# Designing a nanobody against PqqD

The target is PqqD, or coenzyme PQQ synthesis protein D, a small bacterial protein involved in making the cofactor pyrroloquinoline quinone.

Target sequence: MKLKEGILRHHDRNDEYIGVTTGDLAETFNGMIRYNTTTHFILEKLQADTTKEELITSLCQEYDVTPTEASADLTPLLQELTTLGLLEK

Starting nanobody sequence: QVQLVESVGGLVQPGDSLRLSCAASGPALSRYSLAWFRQVPGKEREFVSHIDSGGSTDYADSVEGRFTISRDSAKRTVYLQMNTLAPEDTAAYYCAAMYYRLRTHLEVFLIESWGQGTLVTVSS

Here is the predicted structure of the unmutated complex.
Amino acid sequence: MKLKEGILRHHDRNDEYIGVTTGDLAETFNGMIRYNTTTHFILEKLQADTTKEELITSLCQEYDVTPTEASADLTPLLQELTTLGLLEK
Amino acid sequence: QVQLVESVGGLVQPGDSLRLSCAASGPALSRYSLAWFRQVPGKEREFVSHIDSGGSTDYADSVEGRFTISRDSAKRTVYLQMNTLAPEDTAAYYCAAMYYRLRTHLEVFLIESWGQGTLVTVSS
């Protein structure tokens, strides 16, 4: 799985991040997303093709969480990205 | 449903300031955030700045520190204060209304309506 190209992301103040769709992707999702540092970490990993298992491993290495906690947090995020049309599988 | 009317833009010199306004109206406006986008002819429309209904602001990297978005809830008006203008800021500026949805991990803002646009020209 991989994040689609065409999302311009930048760090705003107070550890907030925004993603704004550009180009052809804006025809699928015309808008923006705002998210926290943890979600930013996952989205940066999704710049390259990866797996849910690799993302869980990365979360456990970076944060003080169990694989079960990481999976429970990650699953809704991946579903949200899929629903918005932002994720390649 | 949401209607947007921008102020008249202008022709300015590099280093000048200019303030744009956009009057917003419509049902359920309190759930909408407001944004400024800009477009150079022949290029894609690009994000400039955003303010949500709670007053939190976001900026594109190219304008952060120079532009300030603000909102007058009583008059339902959004402003864009543009300082230290450069020729690169020459564009048609558009006000946009975005519908807000909170998800578990993402705050989602979907563009619903645009203003008619106003031209800002910064001479070289």
């Amino acid at each position: 799985m991989k994040l689609k190209e065409g999302i311009l992301r930048h760090h705003d103040r107070n550890d907030e991040y925004i993603g704004v769709t550009t180009g052809d992707l804006a025809e699928t999702f015309n808008g923006m997303i705002r998210y926290n540092t943890t979600t930013h970490f996952i989205l940066e990993k999704l710049q390259a093709d990866t797996t849910k298992e690799e993302l869980i491993t990365s979360l456990c290495q970076e944060y003080d969480v169990t694989p079960t906690e990481a999976s429970a947090d990650l699953t809704p995020l991946l579903q949200e990205l899929t629903t918005l049309g932002l994720l390649e599988k | 449903q949401v209607q947007l009317v921008e102020s008249v833009g202008g022709l300015v010199q590099p280093g000048d300031s200019l303030r744009l306004s956009c009057a917003a109206s419509g049902p359920a406006l309190s759930r909408y955030s407001l944004a400024w986008f800009r477009q150079v002819p022949g290029k894609e429309r690009e994000f400039v700045s955003h303010i949500d209904s709670g007053g939190s602001t976001d900026y594109a990297d190219s304008v952060e520190g120079r532009f300030t978005i603000s909102r007058d809830s009583a008059k339902r008006t959004v402003y864009l204060q543009m300082n230290t203008l450069a020729p690169e800021d020459t564009a048609a500026y558009y006000c946009a209304a975005m519908y807000y949805r909170l998800r578990t991990h993402l705050e989602v803002f979907l563009i619903e309506s645009w203003g008619q646009g106003t031209l800002v020209t910064v001479s070289s």

The target's site includes a strand surface carrying I18, V20, M32 and R34, with acidic D12 and E16 nearby. Beside it lie a loop containing F29 and a helical face running from D73 to L84. The nanobody reaches the site through its CDR2 and CDR3 loops and part of its framework.

All structures and binding outcomes here are computed predictions, with no measurements behind them. Residues are numbered sequentially along each chain, without an antibody numbering scheme. Every change is in the nanobody, and each variant is compared with the baseline, the best design so far.

## 1. D52Q/Y59H/H105V

D52Q/Y59H/H105V ranks far worse than the starting design. In CDR2, Q52 gives up the aspartate's salt bridge to target R34, while position 59 stays peripheral. In CDR3, V105 still rests against target P76 and L77 but loses the histidine's hydrogen bonds to target D73. Either polar loss could contribute.

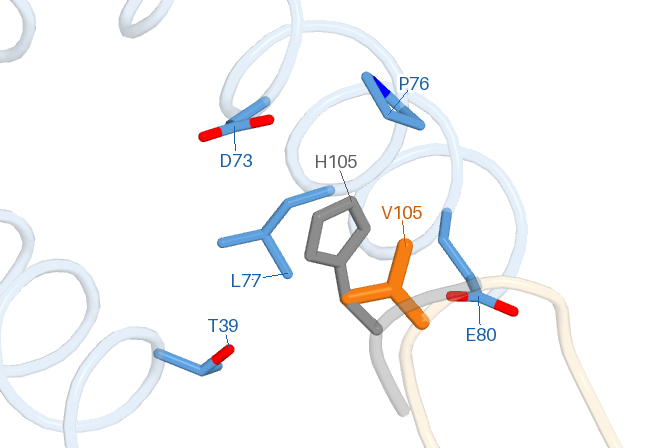
H105V is shown with target D73, P76, L77 and E80, with the old side chain gray, the new one orange and target residues blue. These views use one predicted model apiece and draw its polar contacts as dashes; only those that persist from model to model count as bonds in the text.

## 2. H50I

With H50I alone, the design ranks far worse. The CDR2 histidine lies against target M32, which the isoleucine only grazes. The nanobody's D52 also loses its salt bridge to target R34, and its framework contacts shift, so the cost may extend beyond position 50.

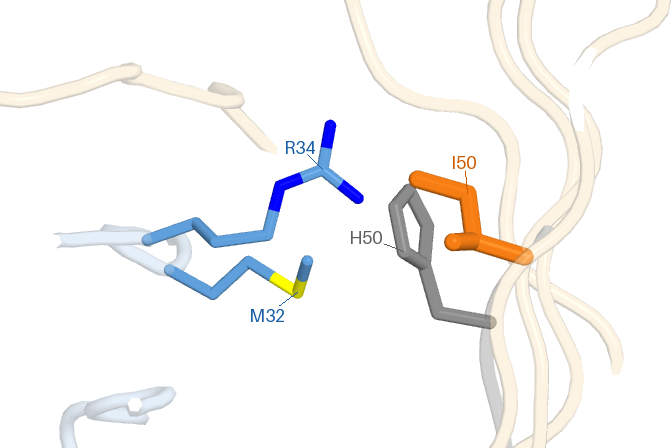
H50I is shown with target M32 and R34.

## 3. D52S/H105Y

D52S/H105Y also ranks far worse. Short, uncharged S52 makes no steady contact in place of the salt bridge to target R34. Y105 lies along the target helix at P76, L77 and E80 without bonding to D73. This pairing cannot separate the roles of the two positions.

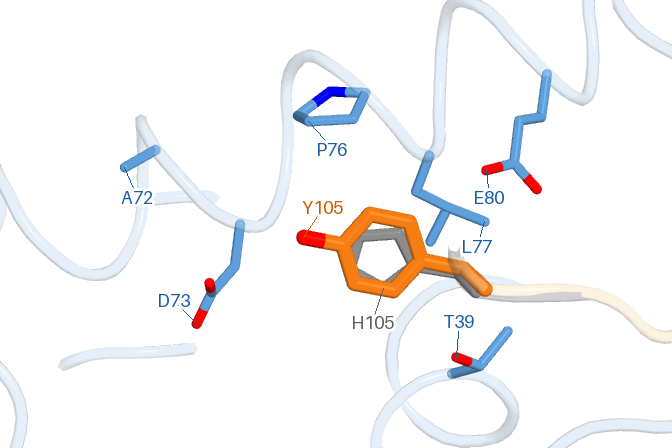
H105Y is shown with target residues including D73, P76, L77 and E80.

## 4. V108L

The CDR3 change V108L ranks far worse than the baseline. Valine nestles against target F29 and L84, whereas leucine meets target I33 instead, and the nanobody's D52 loses its salt bridge. Both side chains are hydrophobic, so size and shape probably account for the difference.

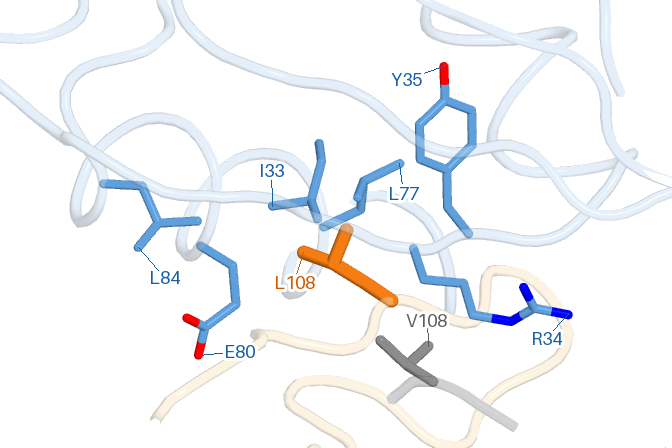
V108L is shown with the old binder laid onto the new pose, among target residues including I33, Y35, L77 and L84.

## 5. H105A

H105A ranks worse. Alanine keeps contact with target L77 and the backbone hydrogen bond to target E80, but no longer reaches D73 or P76. This isolated change suggests that the histidine ring contributes through its combination of packing and hydrogen bonding.

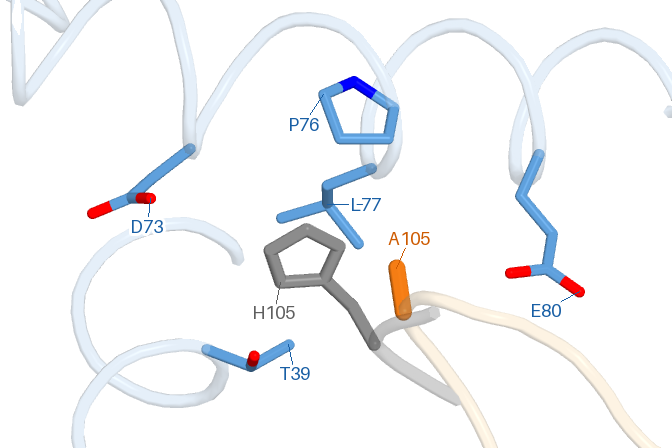
H105A is shown with target residues including D73, P76, L77 and E80.

## 6. M98L

M98L ranks better and becomes the baseline. Both versions of this CDR3 residue sit against target M32, so the contacts do not explain the gain. The less flexible leucine may simply fit this hydrophobic spot well.

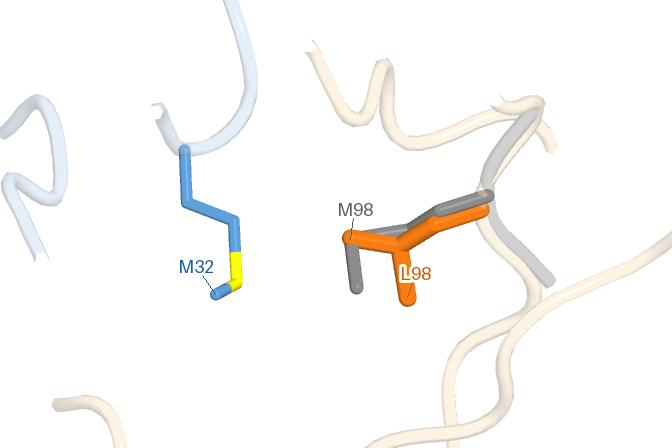
M98L is shown with target M32.

## 7. H50W/D58I

Together, H50W/D58I rank worse than the new baseline. W50 extends its contact from target M32 to I18 and R34. Also in CDR2, I58 removes a negative charge near target D12 and E16 but sacrifices a salt bridge to R34. Broader packing may be poor compensation when it puts nonpolar groups among charges.

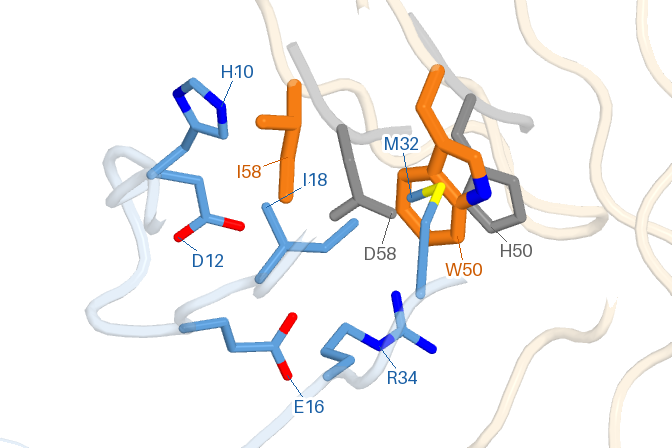
H50W/D58I is shown with target H10, D12, E16, I18, M32 and R34.

## 8. H50I/D58N

H50I/D58N ranks better, and both changes are carried forward. N58 trades the salt bridge for hydrogen bonds to target D12, E16 and R34, while still touching I18. A neutral amide can donate and accept hydrogen bonds, which plausibly suits these mixed charges.

This time I50 sits firmly against target M32, joined by the nanobody's framework F47. The contrast with variant 2 suggests that isoleucine's effect depends on its surroundings, which now include both N58 and L98.

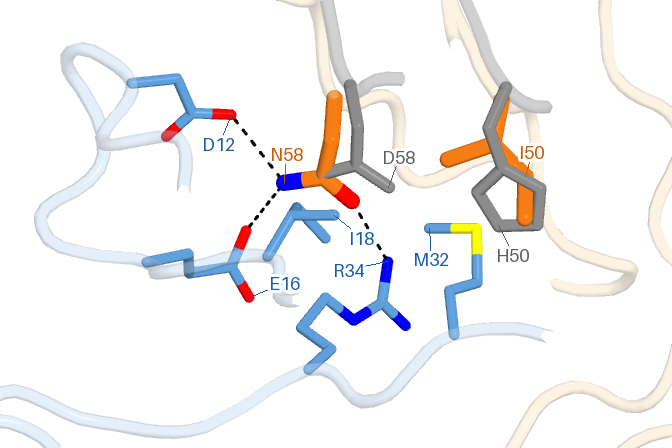
H50I/D58N is shown with target D12, E16, I18, M32 and R34.

## 9. S56K/T104P/L110R

S56K/T104P/L110R ranks better and is adopted as the baseline. In CDR2, serine only brushes target R34, whereas K56 forms a salt bridge with target E16, despite lying near R34's positive charge. In CDR3, P104 keeps contact with target P76, and R110, like leucine, rests on target F29.

Contacts with target E80 reorganize: the nanobody's positions 104 and 105 lose their backbone hydrogen bonds, R103 gains a salt bridge and L106 gains packing. No single change can take the credit.

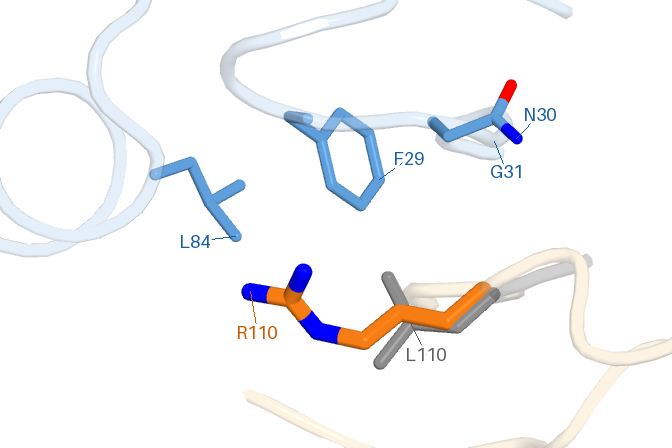
L110R is shown with target F29, N30, G31 and L84.

## 10. K56W/N58K/L98F

K56W/N58K/L98F ranks far worse. The complex has no reliable predicted arrangement, so new contacts cannot be read. The changes remove the lysine paired with target E16, replace the amide bonded to target D12, E16 and R34, and add bulk at the position facing target M32. Any could be responsible.

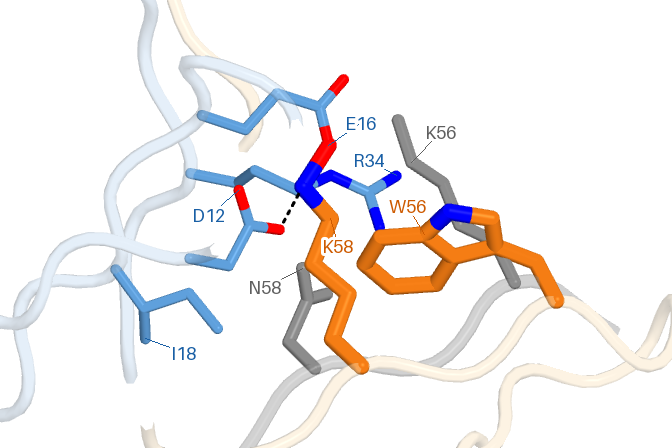
K56W/N58K is shown with target D12, E16, I18 and R34.

## 11. N58E/R110I

The pair N58E/R110I ranks worse. E58 restores a salt bridge to target R34 but puts negative charge back beside D12 and E16, and nearby framework hydrogen bonds disappear. I110 makes only glancing contact with target F29. Repulsion and poorer packing are both plausible causes.

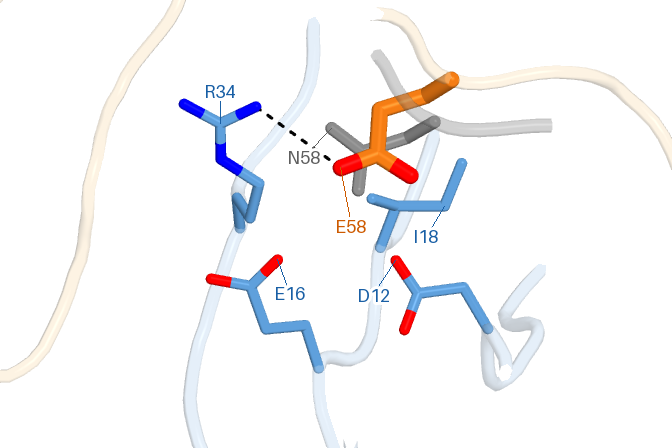
N58E is shown with target D12, E16, I18 and R34.

## 12. L98I

On its own, L98I ranks far worse. Leucine sits against target M32, while isoleucine hardly reaches it. The two are isomers, but isoleucine branches closer to the backbone. Since methionine also makes the contact, this position seems to need reach without that early branch.

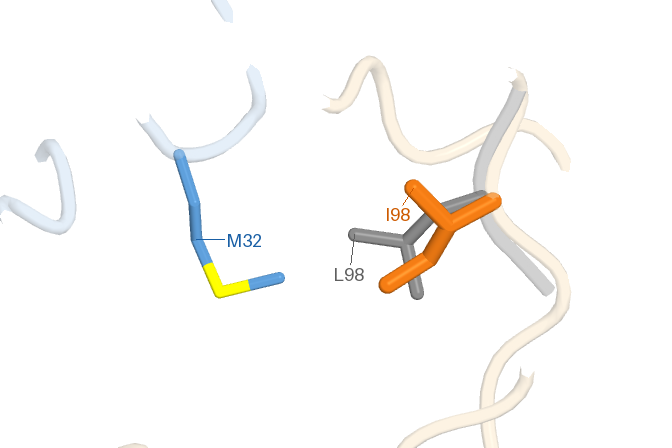
L98I is shown with target M32.

## 13. R103K

R103K leaves the ranking about the same and is not kept. The CDR3 lysine still lies against target E80 but loses arginine's salt bridge, while the nanobody's H105 gains a backbone hydrogen bond to target T39. The bridge appears dispensable, or its loss is offset.

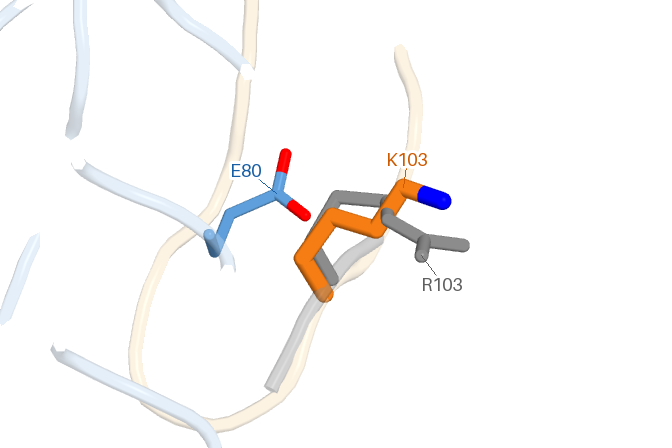
R103K is shown with target E80.

## 14. T57P/F109Y

With T57P/F109Y, the design ranks far worse. Its placement on the target is too uncertain to assign contacts. In the baseline, T57 of CDR2 only skims target D12, while F109 of CDR3 pairs its backbone with target M32 and lays its ring against M32 and R34. Proline might distort CDR2, or tyrosine's hydroxyl might fit poorly.

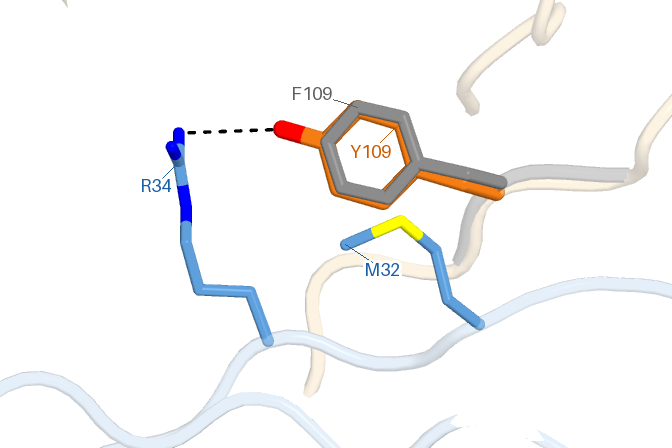
F109Y is shown with target M32 and R34.

## 15. K56R

K56R ranks about level with the baseline, which keeps lysine. Arginine preserves the salt bridge to target E16 and remains near R34, though it loses the packing against both. Either long, positive side chain appears to serve.

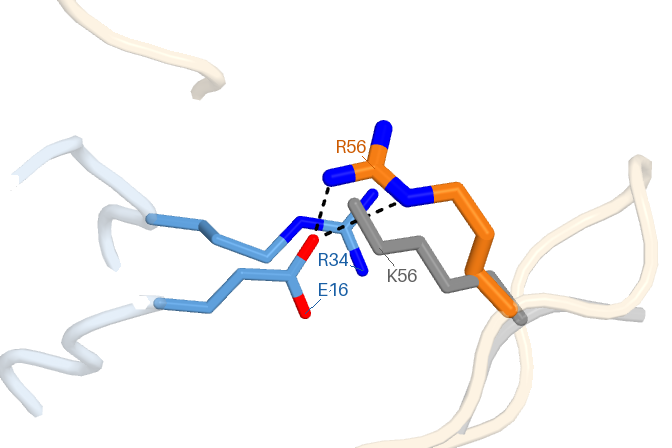
K56R is shown with target E16 and R34.

## 16. Y59N

Y59N makes little difference to the ranking, and tyrosine stays. Tyrosine only brushes target H10 and D12, and asparagine only H10, consistent with a peripheral position. The nanobody's framework E64 loses its contacts with target D12 and R13 without evident cost.

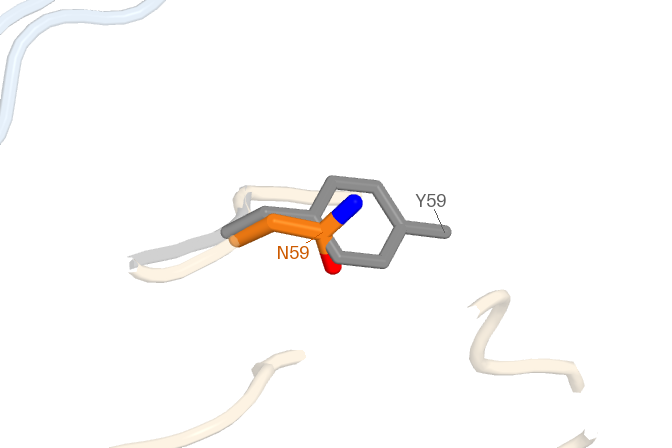
Y59N is shown with no target residue close enough to be drawn.

## 17. Y59H/R110E

Y59H/R110E ranks about the same and is not carried forward. H59 stays at the margin near target H10 and D12, while E110 keeps arginine's contact with target F29. Reversing the charge is tolerated in this pair, suggesting that packing matters more than charge at 110.

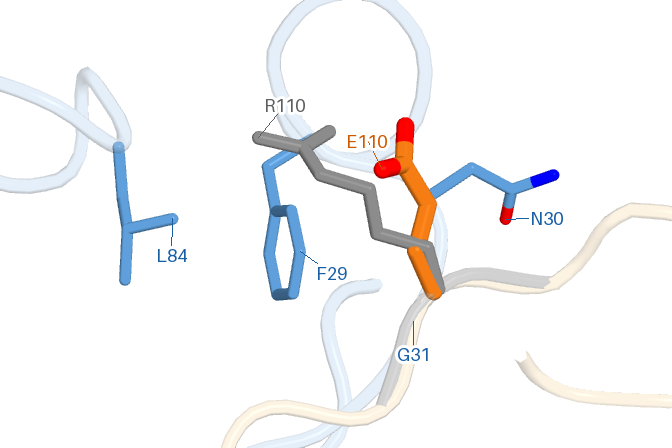
R110E is shown with target F29, N30, G31 and L84.

## The final design

The best design is variant 9, which carries H50I/S56K/D58N/M98L/T104P/L110R. It ranks far better than the start, and its interface is predicted with confidence.

Final nanobody sequence: QVQLVESVGGLVQPGDSLRLSCAASGPALSRYSLAWFRQVPGKEREFVSIIDSGGKTNYADSVEGRFTISRDSAKRTVYLQMNTLAPEDTAAYYCAALYYRLRPHLEVFRIESWGQGTLVTVSS

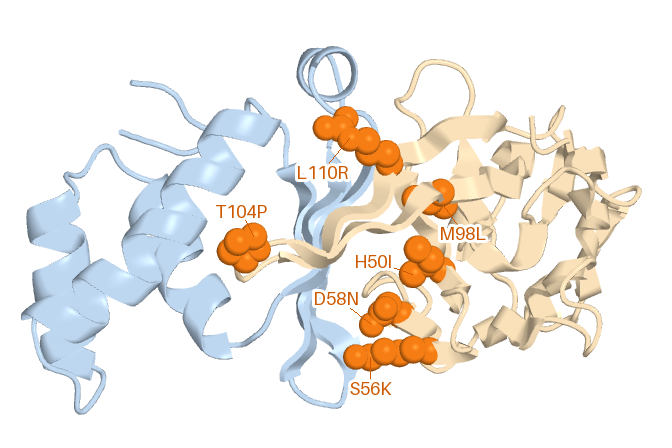
The final complex is shown with the target pale blue, the binder pale orange and side chains that differ from the start as orange spheres.

## What PqqD wants from a binder

The predictions favor a CDR3 that runs along the target's strand, with E107, F109 and I111 making backbone hydrogen bonds to target R34, M32 and N30. Nanobody L106 lies between that strand and the helix. Around this core, they favor leucine at 98 against target M32, compact valine at 108 against target F29 and L84, and histidine at 105 reaching target D73.

In CDR2, the favored combination has aspartate at 52 paired with target R34, lysine or arginine at 56 paired with target E16, and neutral asparagine at 58 among the mixed charges. Isoleucine at 50 is favored only in the company of N58 and L98. These CDR2 preferences rest largely on combined changes. Nanobody positions 59, 103 and 110 tolerate some substitution.

The clearest choices to avoid are isoleucine at 98, leucine at 108 and alanine at 105. With less certainty, the predictions also discourage an acidic or hydrophobic residue at 58, loss of the charge at 52, and the combinations K56W/N58K/L98F and T57P/F109Y.